# Nanobody variants against a response regulatory domain-containing protein

Target, a response regulatory domain-containing protein: MPDGQHRSVFLVEDEVMIRMMVSDMLEELGYSVAAEAGDIDEAVRLVQCTEFDIAILDVNVNGKVISPVAEAVQMRNRPFVFATGYGVQGLPEKFRDRPTLQKPFQMETLARMIETTLKGVAA

Starting nanobody (both chains are numbered sequentially): EVQLLESGGGEVQPGGSLRLSCAASGFTLSTYATSWYRQAPGKQREWVSTISRRGSTEYAESVKGRFTISRDNAKNTLYLQMSSLRAEDTAVYYCARYDPDKPAALNPDDRYVWGQGTLVTVKP

Predicted complex (target, then binder):
Amino acid sequence: MPDGQHRSVFLVEDEVMIRMMVSDMLEELGYSVAAEAGDIDEAVRLVQCTEFDIAILDVNVNGKVISPVAEAVQMRNRPFVFATGYGVQGLPEKFRDRPTLQKPFQMETLARMIETTLKGVAA
Amino acid sequence: EVQLLESGGGEVQPGGSLRLSCAASGFTLSTYATSWYRQAPGKQREWVSTISRRGSTEYAESVKGRFTISRDNAKNTLYLQMSSLRAEDTAVYYCARYDPDKPAALNPDDRYVWGQGTLVTVKP
């Protein structure tokens, strides 16, 4: 069961309750969680040493913008989506056209966004 | 109506123990991740512990090994068993659940449904 088509996710979310909820959803959908981070500095470090297929990035982490992490994921040539409570508000201007999950989101919406984003890269 | 009601706070000597309870109404506790937070006088509210829907637990480093989060699904109640209490554990303790009607905001207080709090005082 851990073989083959197992896709892995890097998750950045500062609120432990939300992070554990999203991690549970990902596991129920059949994804592995390659790493989790709750702050920007930890996230930037983990991006550089972790193998993952897609990142899910909270737009605001501990009151700081996600830009350094998003830039690091882009440098790794990996797809990512943002999670936000306010639509595109708070997104880095550089990334305003990136896929965005509106919080709160349901498991089916999460699954569809991940699949669509991965398909656009691997097509 | 979704409500959370904490109880069990009080005064305790250093090294003592308390069990806090959080009675949930208006929703089924085990369908959400739920947390304990605390706020010491003059400080920002800080995360203490979370139990996930599936029962996984996480703890702040400052309480790891001393506090245990649990829930009783039949009573729809969240617990925090505290032991080896220290003066720095003095705070108002709150239980919290994610609020799906209030999207994540910059202010953490706006992200969750909160209880009213219960005061824990650890004597010097």
């Amino acid at each position: 069961m851990p073989d083959g088509q197992h896709r892995s996710v890097f998750l950045v979310e500062d609120e432990v309750m939300i992070r554990m909820m999203v991690s549970d959803m990902l596991e129920e959908l059949g994804y592995s969680v390659a790493a989790e981070a709750g702050d920007i500095d930890e996230a930037v470090r983990l991006v550089q040493c972790t193998e993952f297929d897609i990142a899910i990035l909270d737009v605001n982490v501990n009151g700081k913008v996600i830009s350094p992490v998003a830039e690091a994921v882009q440098m790794r040539n990996r797809p990512f989506v943002f999670a936000t409570g306010y639509g595109v508000q708070g997104l880095p201007e550089k990334f305003r056209d990136r896929p965005t999950l509106q919080k709160p989101f349901q498991m089916e919406t999460l699954a569809r966004m991940i699949e669509t984003t991965l398909k656009g890269v691997a097509a | 109506e979704v409500q959370l009601l904490e109880s069990g706070g009080g005064e305790v000597q250093p090294g003592g123990s308390l069990r806090l309870s959080c009675a949930a109404s208006g929703f089924t506790l085990s369908t959400y991740a739920t947390s304990w937070y605390r706020q010491a006088p003059g400080k920002q509210r800080e995360w203490v512990s979370t139990i996930s829907r599936r029962g996984s637990t996480e703890y702040a480093e400052s309480v790891k090994g001393r506090f245990t989060i649990s829930r009783d699904n039949a009573k729809n109640t969240l617990y925090l068993q505290m032991s080896s209490l220290r003066a720095e554990d003095t705070a108002v303790y709150y239980c919290a659940r994610y609020d799906p009607d209030k999207p994540a905001a910059l202010n953490p207080d706006d992200r969750y449904v909160w209880g009213q709090g219960t005061l824990v005082t650890v004597k010097p």

All structures and effects on binding described here are computed predictions, not measurements.

## 1. S52F and R54N

With S52F and R54N in place, the nanobody is predicted to fall far short of the starting design, which remains the current lead. In CDR2, Ser52 originally touches target Met20, while Arg54 lies against target Asp24 and pairs with Glu27. The mutant cannot be placed reliably; added bulk, lost charge or both may be responsible.

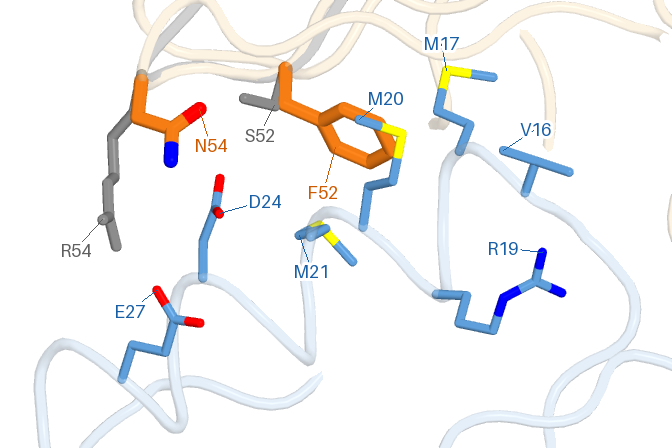
S52F and R54N overlaid on the earlier pose near target Met20, Asp24 and Glu27, with old side chains gray, new ones orange and target residues blue. Here and below, any dashes link polar atoms that lie close in one sampled model; the description keeps to bonds found in a majority of the models.

## 2. R53D

With R53D, predicted binding weakens. Binder Arg53 forms a salt bridge with target Glu28, and aspartate would probably turn that attraction into repulsion, although the mutant gives no dependable structure.

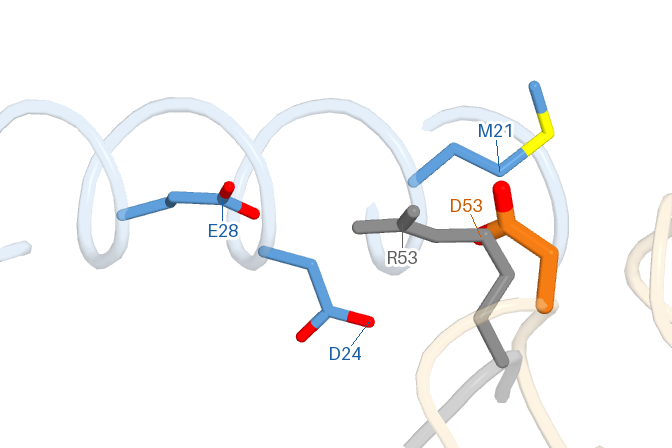
R53D beside target Met21, Asp24 and Glu28.

## 3. A96E and Y112K

A96E with Y112K amounts to a large predicted setback. Binder Ala96 originally grazes target Met17, while binder Tyr112 rests on it and hydrogen-bonds to target Glu15. The new binding mode is uncertain, but charged groups plausibly suit this nonpolar methionine poorly.

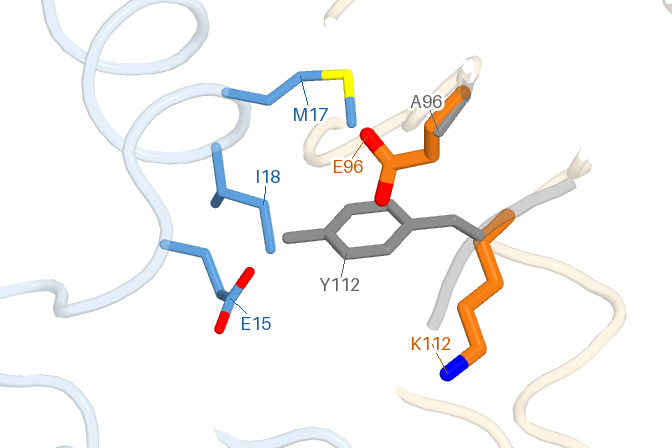
A96E and Y112K overlaid on the earlier pose near target Glu15 and Met17.

## 4. T34K and A96G

The computed effect of T34K with A96G is to reduce binding sharply. Both original residues only brush target Met17, and no reliable complex emerges. Such marginal contacts do not explain the loss.

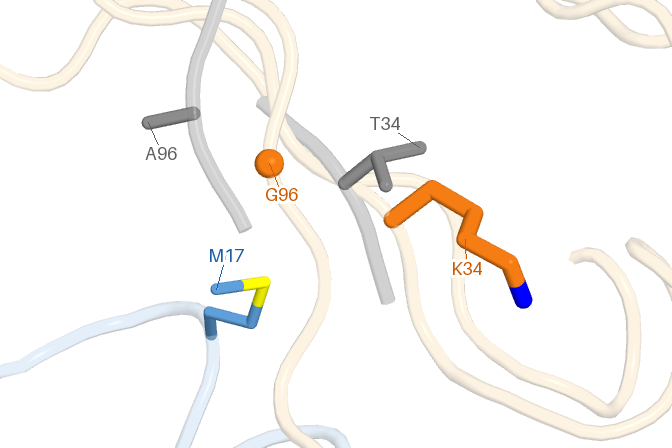
T34K and A96G near target Met17.

## 5. R53K and P103Y

If R53K and P103Y are introduced, the current lead is roughly matched in predicted binding. Binder Lys53 keeps the salt bridge to target Glu28. Binder Tyr103, replacing a peripheral proline, reaches target Met21, Pro104 and Phe105 and hydrogen-bonds to the Phe105 backbone. However, binder Tyr98 leaves target Ile18 and Pro104, perhaps offsetting this. Neither mutation is kept.

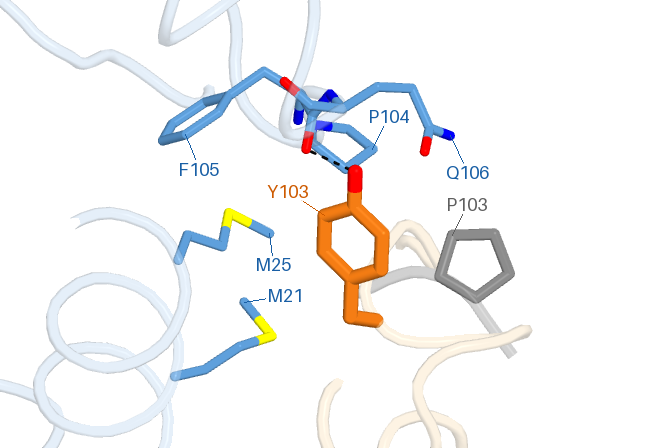
P103Y near target Met21, Pro104 and Phe105, with the old binder overlaid on the new pose.

## 6. S35Y and R53N

For S35Y with R53N, the computed verdict is a large loss. The small binder Ser35 normally sits against target Met17, where tyrosine may not fit, and asparagine lacks the charge that pairs with target Glu28. With no trustworthy pose, both explanations are tentative.

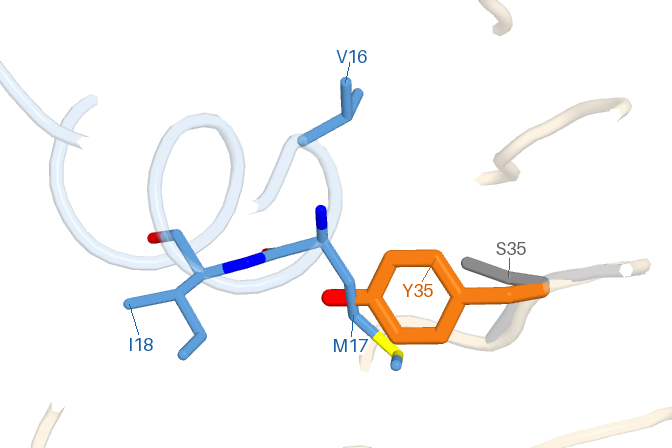
S35Y overlaid on the earlier pose near target Val16, Met17 and Ile18.

## 7. T57Y and Y112L

With T57Y and Y112L in place, the nanobody is expected to underperform the current lead. Binder Thr57 only skims target Met20, and leucine cannot reproduce the hydrogen bond from binder Tyr112 to target Glu15. The mutant's placement is unresolved, and either mutation could be responsible.

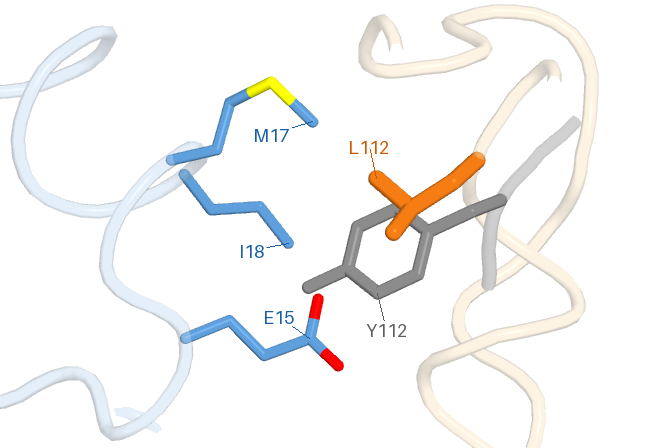
Y112L beside target Glu15, Met17 and Ile18.

## 8. S56R and P100Y

With S56R and P100Y, modelled binding improves. Two residues that scarcely met the target now engage it. In CDR2, Arg56 lies on target Met20 and pairs with Asp24; in CDR3, Tyr100 covers target Met21, Met25 and Phe105, a nonpolar patch suited to an aromatic ring. Either could supply the gain, and both enter the current lead.

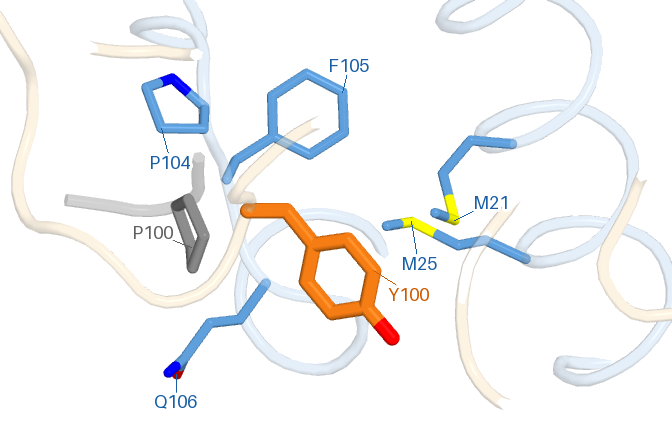
P100Y near target Met21, Met25 and Phe105, with the old binder overlaid on the new pose.

## 9. S35Y

S35Y alone is a large predicted setback, again without a reliable pose. The tyrosine is therefore harmful even without R53N, suggesting that binder Ser35 occupies a tight space against target Met17.

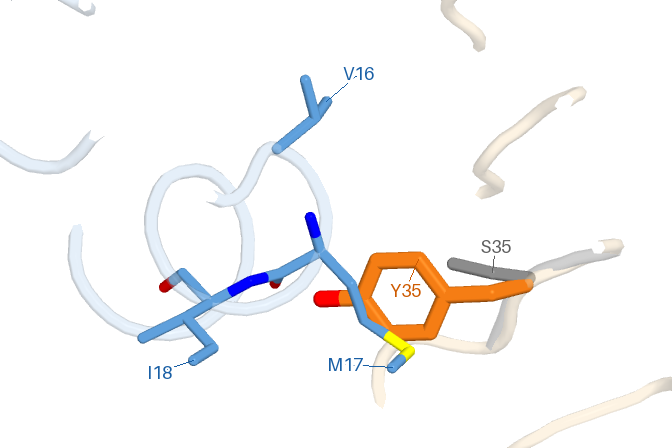
S35Y overlaid on the earlier pose beside target Val16, Met17 and Ile18.

## 10. T50N and Y98F

The predicted effect of T50N with Y98F is to reduce binding. Binder Asn50 retains threonine's contacts with target Met17 and Met20, but its polar amide may suit them less well. Binder Phe98 keeps target Ile18 and trades Pro104 for Met17 and Met21. Binder Glu58 also approaches target Glu36, a possible source of repulsion.

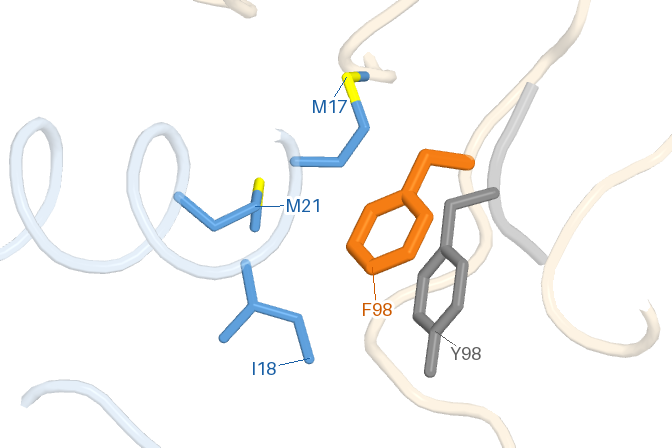
Y98F near target Met17, Ile18 and Met21, with the old binder overlaid on the new pose.

## 11. A33W and D101S

If A33W and D101S are introduced, the current lead is predicted to remain the better binder. Binder Trp33 spans target Met17, Met20 and Met21, where alanine reached only Met21, while binder Ser101 makes little contact. Binder Ser35 and Ser52 lose their methionine contacts, but that alone does not explain the outcome; the rigid indole may be too large.

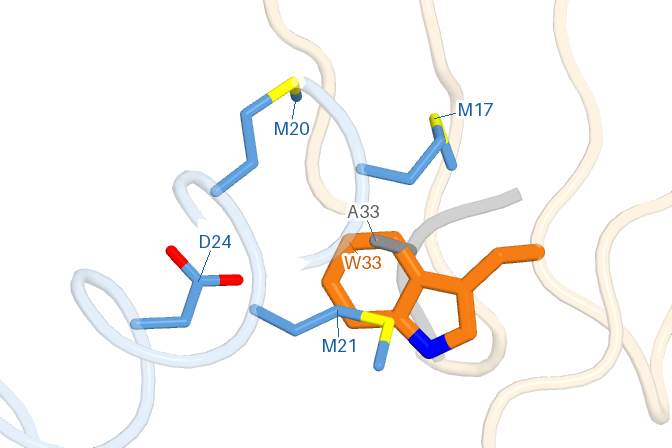
A33W beside target Met17, Met20 and Met21.

## 12. A33L and Y98F

For A33L with Y98F, the computed verdict is a gain, and both are carried forward. Binder Leu33 reaches the same three methionines as tryptophan, with the same neighboring contacts lost, so its smaller aliphatic shape may simply fit better. Binder Phe98 moves from target Ile18 and Pro104 to Met17. Elsewhere, binder Tyr100 gains a hydrogen bond to the target Phe105 backbone, and binder Arg111 pairs with target Glu15. Neither mutation can be credited alone.

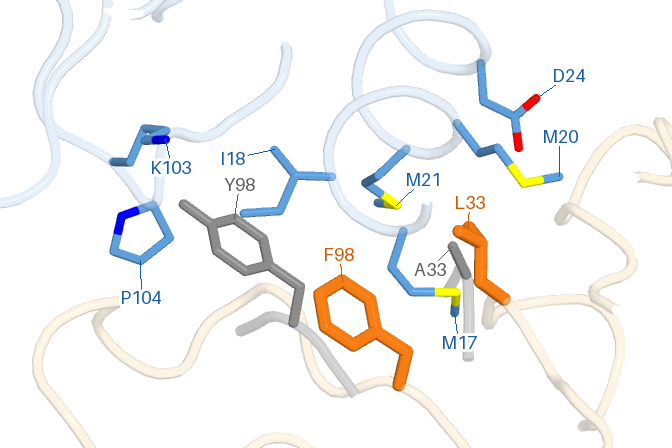
A33L and Y98F among target Met17, Ile18, Met20 and Met21.

## 13. P103I and Y112M

With P103I and Y112M in place, the nanobody is predicted to outbind the current lead, and replaces it. Binder Ile103 settles against target Ile18, Lys103 and Pro104, where proline only grazed Pro104. Binder Met112 touches target Met17 more lightly than tyrosine did. The added nonpolar packing is a plausible cause, though the two mutations are not separated.

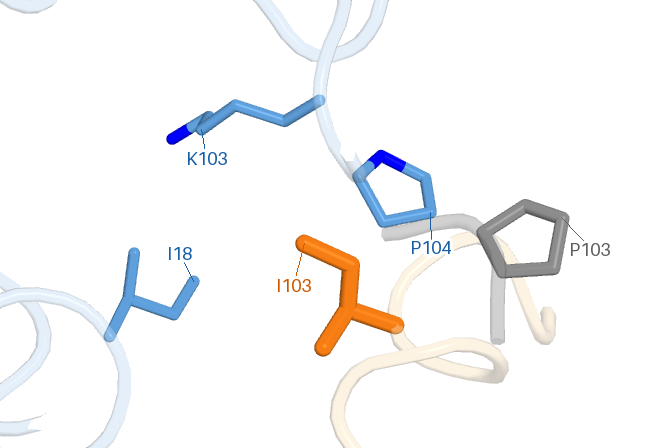
P103I beside target Ile18, Lys103 and Pro104.

## 14. T50V and R53D

With T50V and R53D, predicted binding weakens. Binder Val50 preserves contact with target Met17 and Met20. Binder Asp53, however, gives up arginine's salt bridges to target Asp24 and Glu28 and sets a negative charge near Asp24. Charge mismatch is the likely cause, consistent with mutant 2.

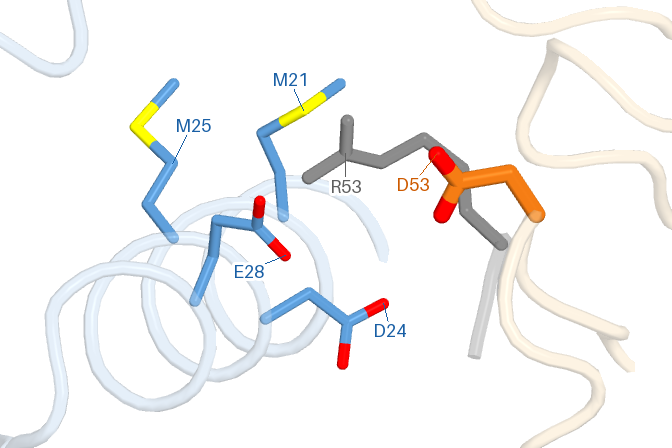
R53D near target Asp24 and Glu28.

## 15. T50S

T50S is a predicted improvement and joins the current lead. Binder Ser50 keeps target Met20 but releases Met17, against which binder Met112 now settles. Binder Phe98 gains target Met21, and binder Arg54 adds a backbone hydrogen bond with target Asp24, although binder Arg53 loses its salt bridge there. Removing a methyl group may ease crowding, which would also fit the paired results with the larger asparagine and valine.

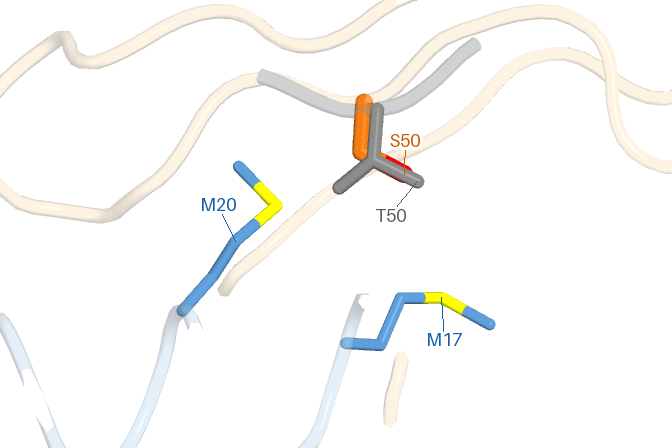
T50S beside target Met17 and Met20.

## 16. D101S and R111Y

The modelled effect of D101S with R111Y is to reduce binding greatly. Binder position 101 stays peripheral, whereas Tyr111 loses arginine's salt bridge to target Glu15 and finds no stable partner. The nanobody shifts, and its Ser52 and Arg54 lose hydrogen bonds with target Asp24. The salt bridge may anchor the orientation, but D101S, also present in mutant 11, could contribute.

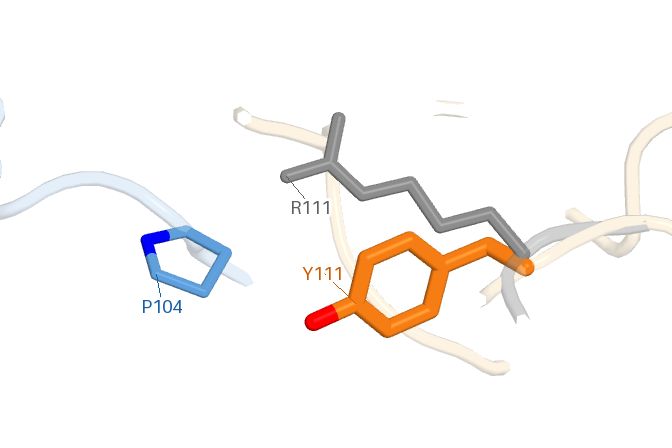
R111Y with target Pro104, the old binder overlaid on the new pose.

## 17. L33A and F98Y

If L33A and F98Y are introduced, the current lead is expected to remain by far the better binder. Binder Ala33 loses all three of leucine's methionine contacts, and binder Tyr98 keeps target Met17 but not Met21. The pose moves, breaking the hydrogen bond from binder Tyr100 to target Phe105. This reversal of mutant 12 supports the value of the pair.

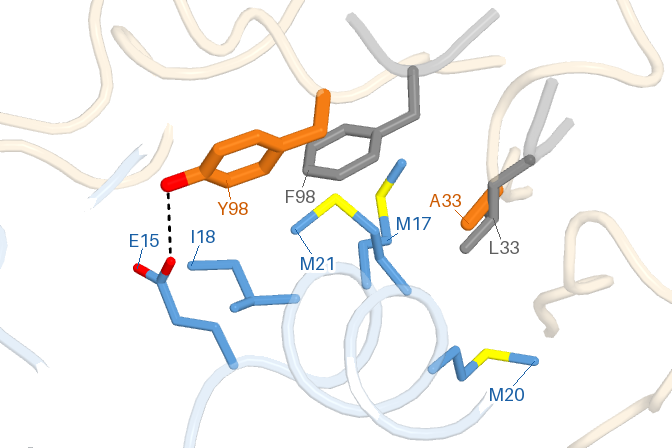
L33A and F98Y near target Met17, Met20 and Met21.

## Final design and target preferences

The best design is mutant 15: EVQLLESGGGEVQPGGSLRLSCAASGFTLSTYLTSWYRQAPGKQREWVSSISRRGRTEYAESVKGRFTISRDNAKNTLYLQMSSLRAEDTAVYYCARFDYDKIAALNPDDRMVWGQGTLVTVKP

It carries A33L, T50S, S56R, Y98F, P100Y, P103I and Y112M, has a confidently modelled interface, and is predicted to bind far better than the start.

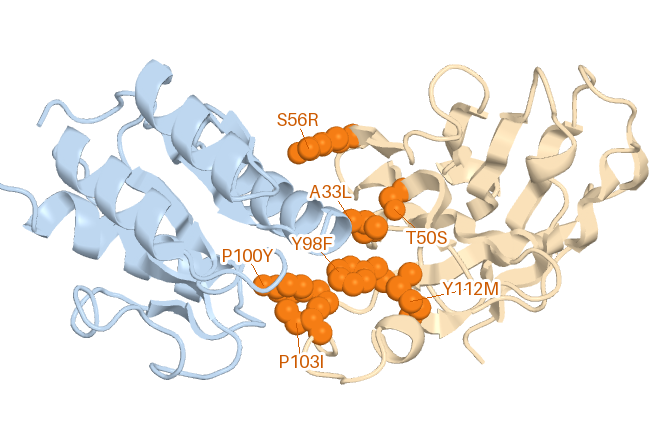
The final complex, with the target pale blue, the binder pale orange and side chains that differ from the start as orange spheres.

The predictions favor nonpolar coverage of the target's helical Met17, Met20 and Met21, supplied by binder Leu33, Phe98 and Met112, with small serines at binder positions 35 and 50. An aromatic Tyr100 and an aliphatic Ile103 extend the binder's reach to target Ile18, Met25 and the Lys103–Phe105 loop, where the tyrosine also hydrogen-bonds to the backbone.

Around this core, they favor positive side chains facing acidic ones: binder Arg53 (or possibly lysine) at target Glu28, binder Arg54 beside target Asp24 and Glu27, and binder Arg111 at target Glu15. Binder Arg56 ends up paired with target Glu36, despite lying near target Arg19.

The clearest things to avoid are aspartate at binder position 53 and tyrosine at 35, each unfavorable alone. Paired mutations also suggest caution with large rings at binder positions 33 and 52, charges beside target Met17, and loss of binder Arg111.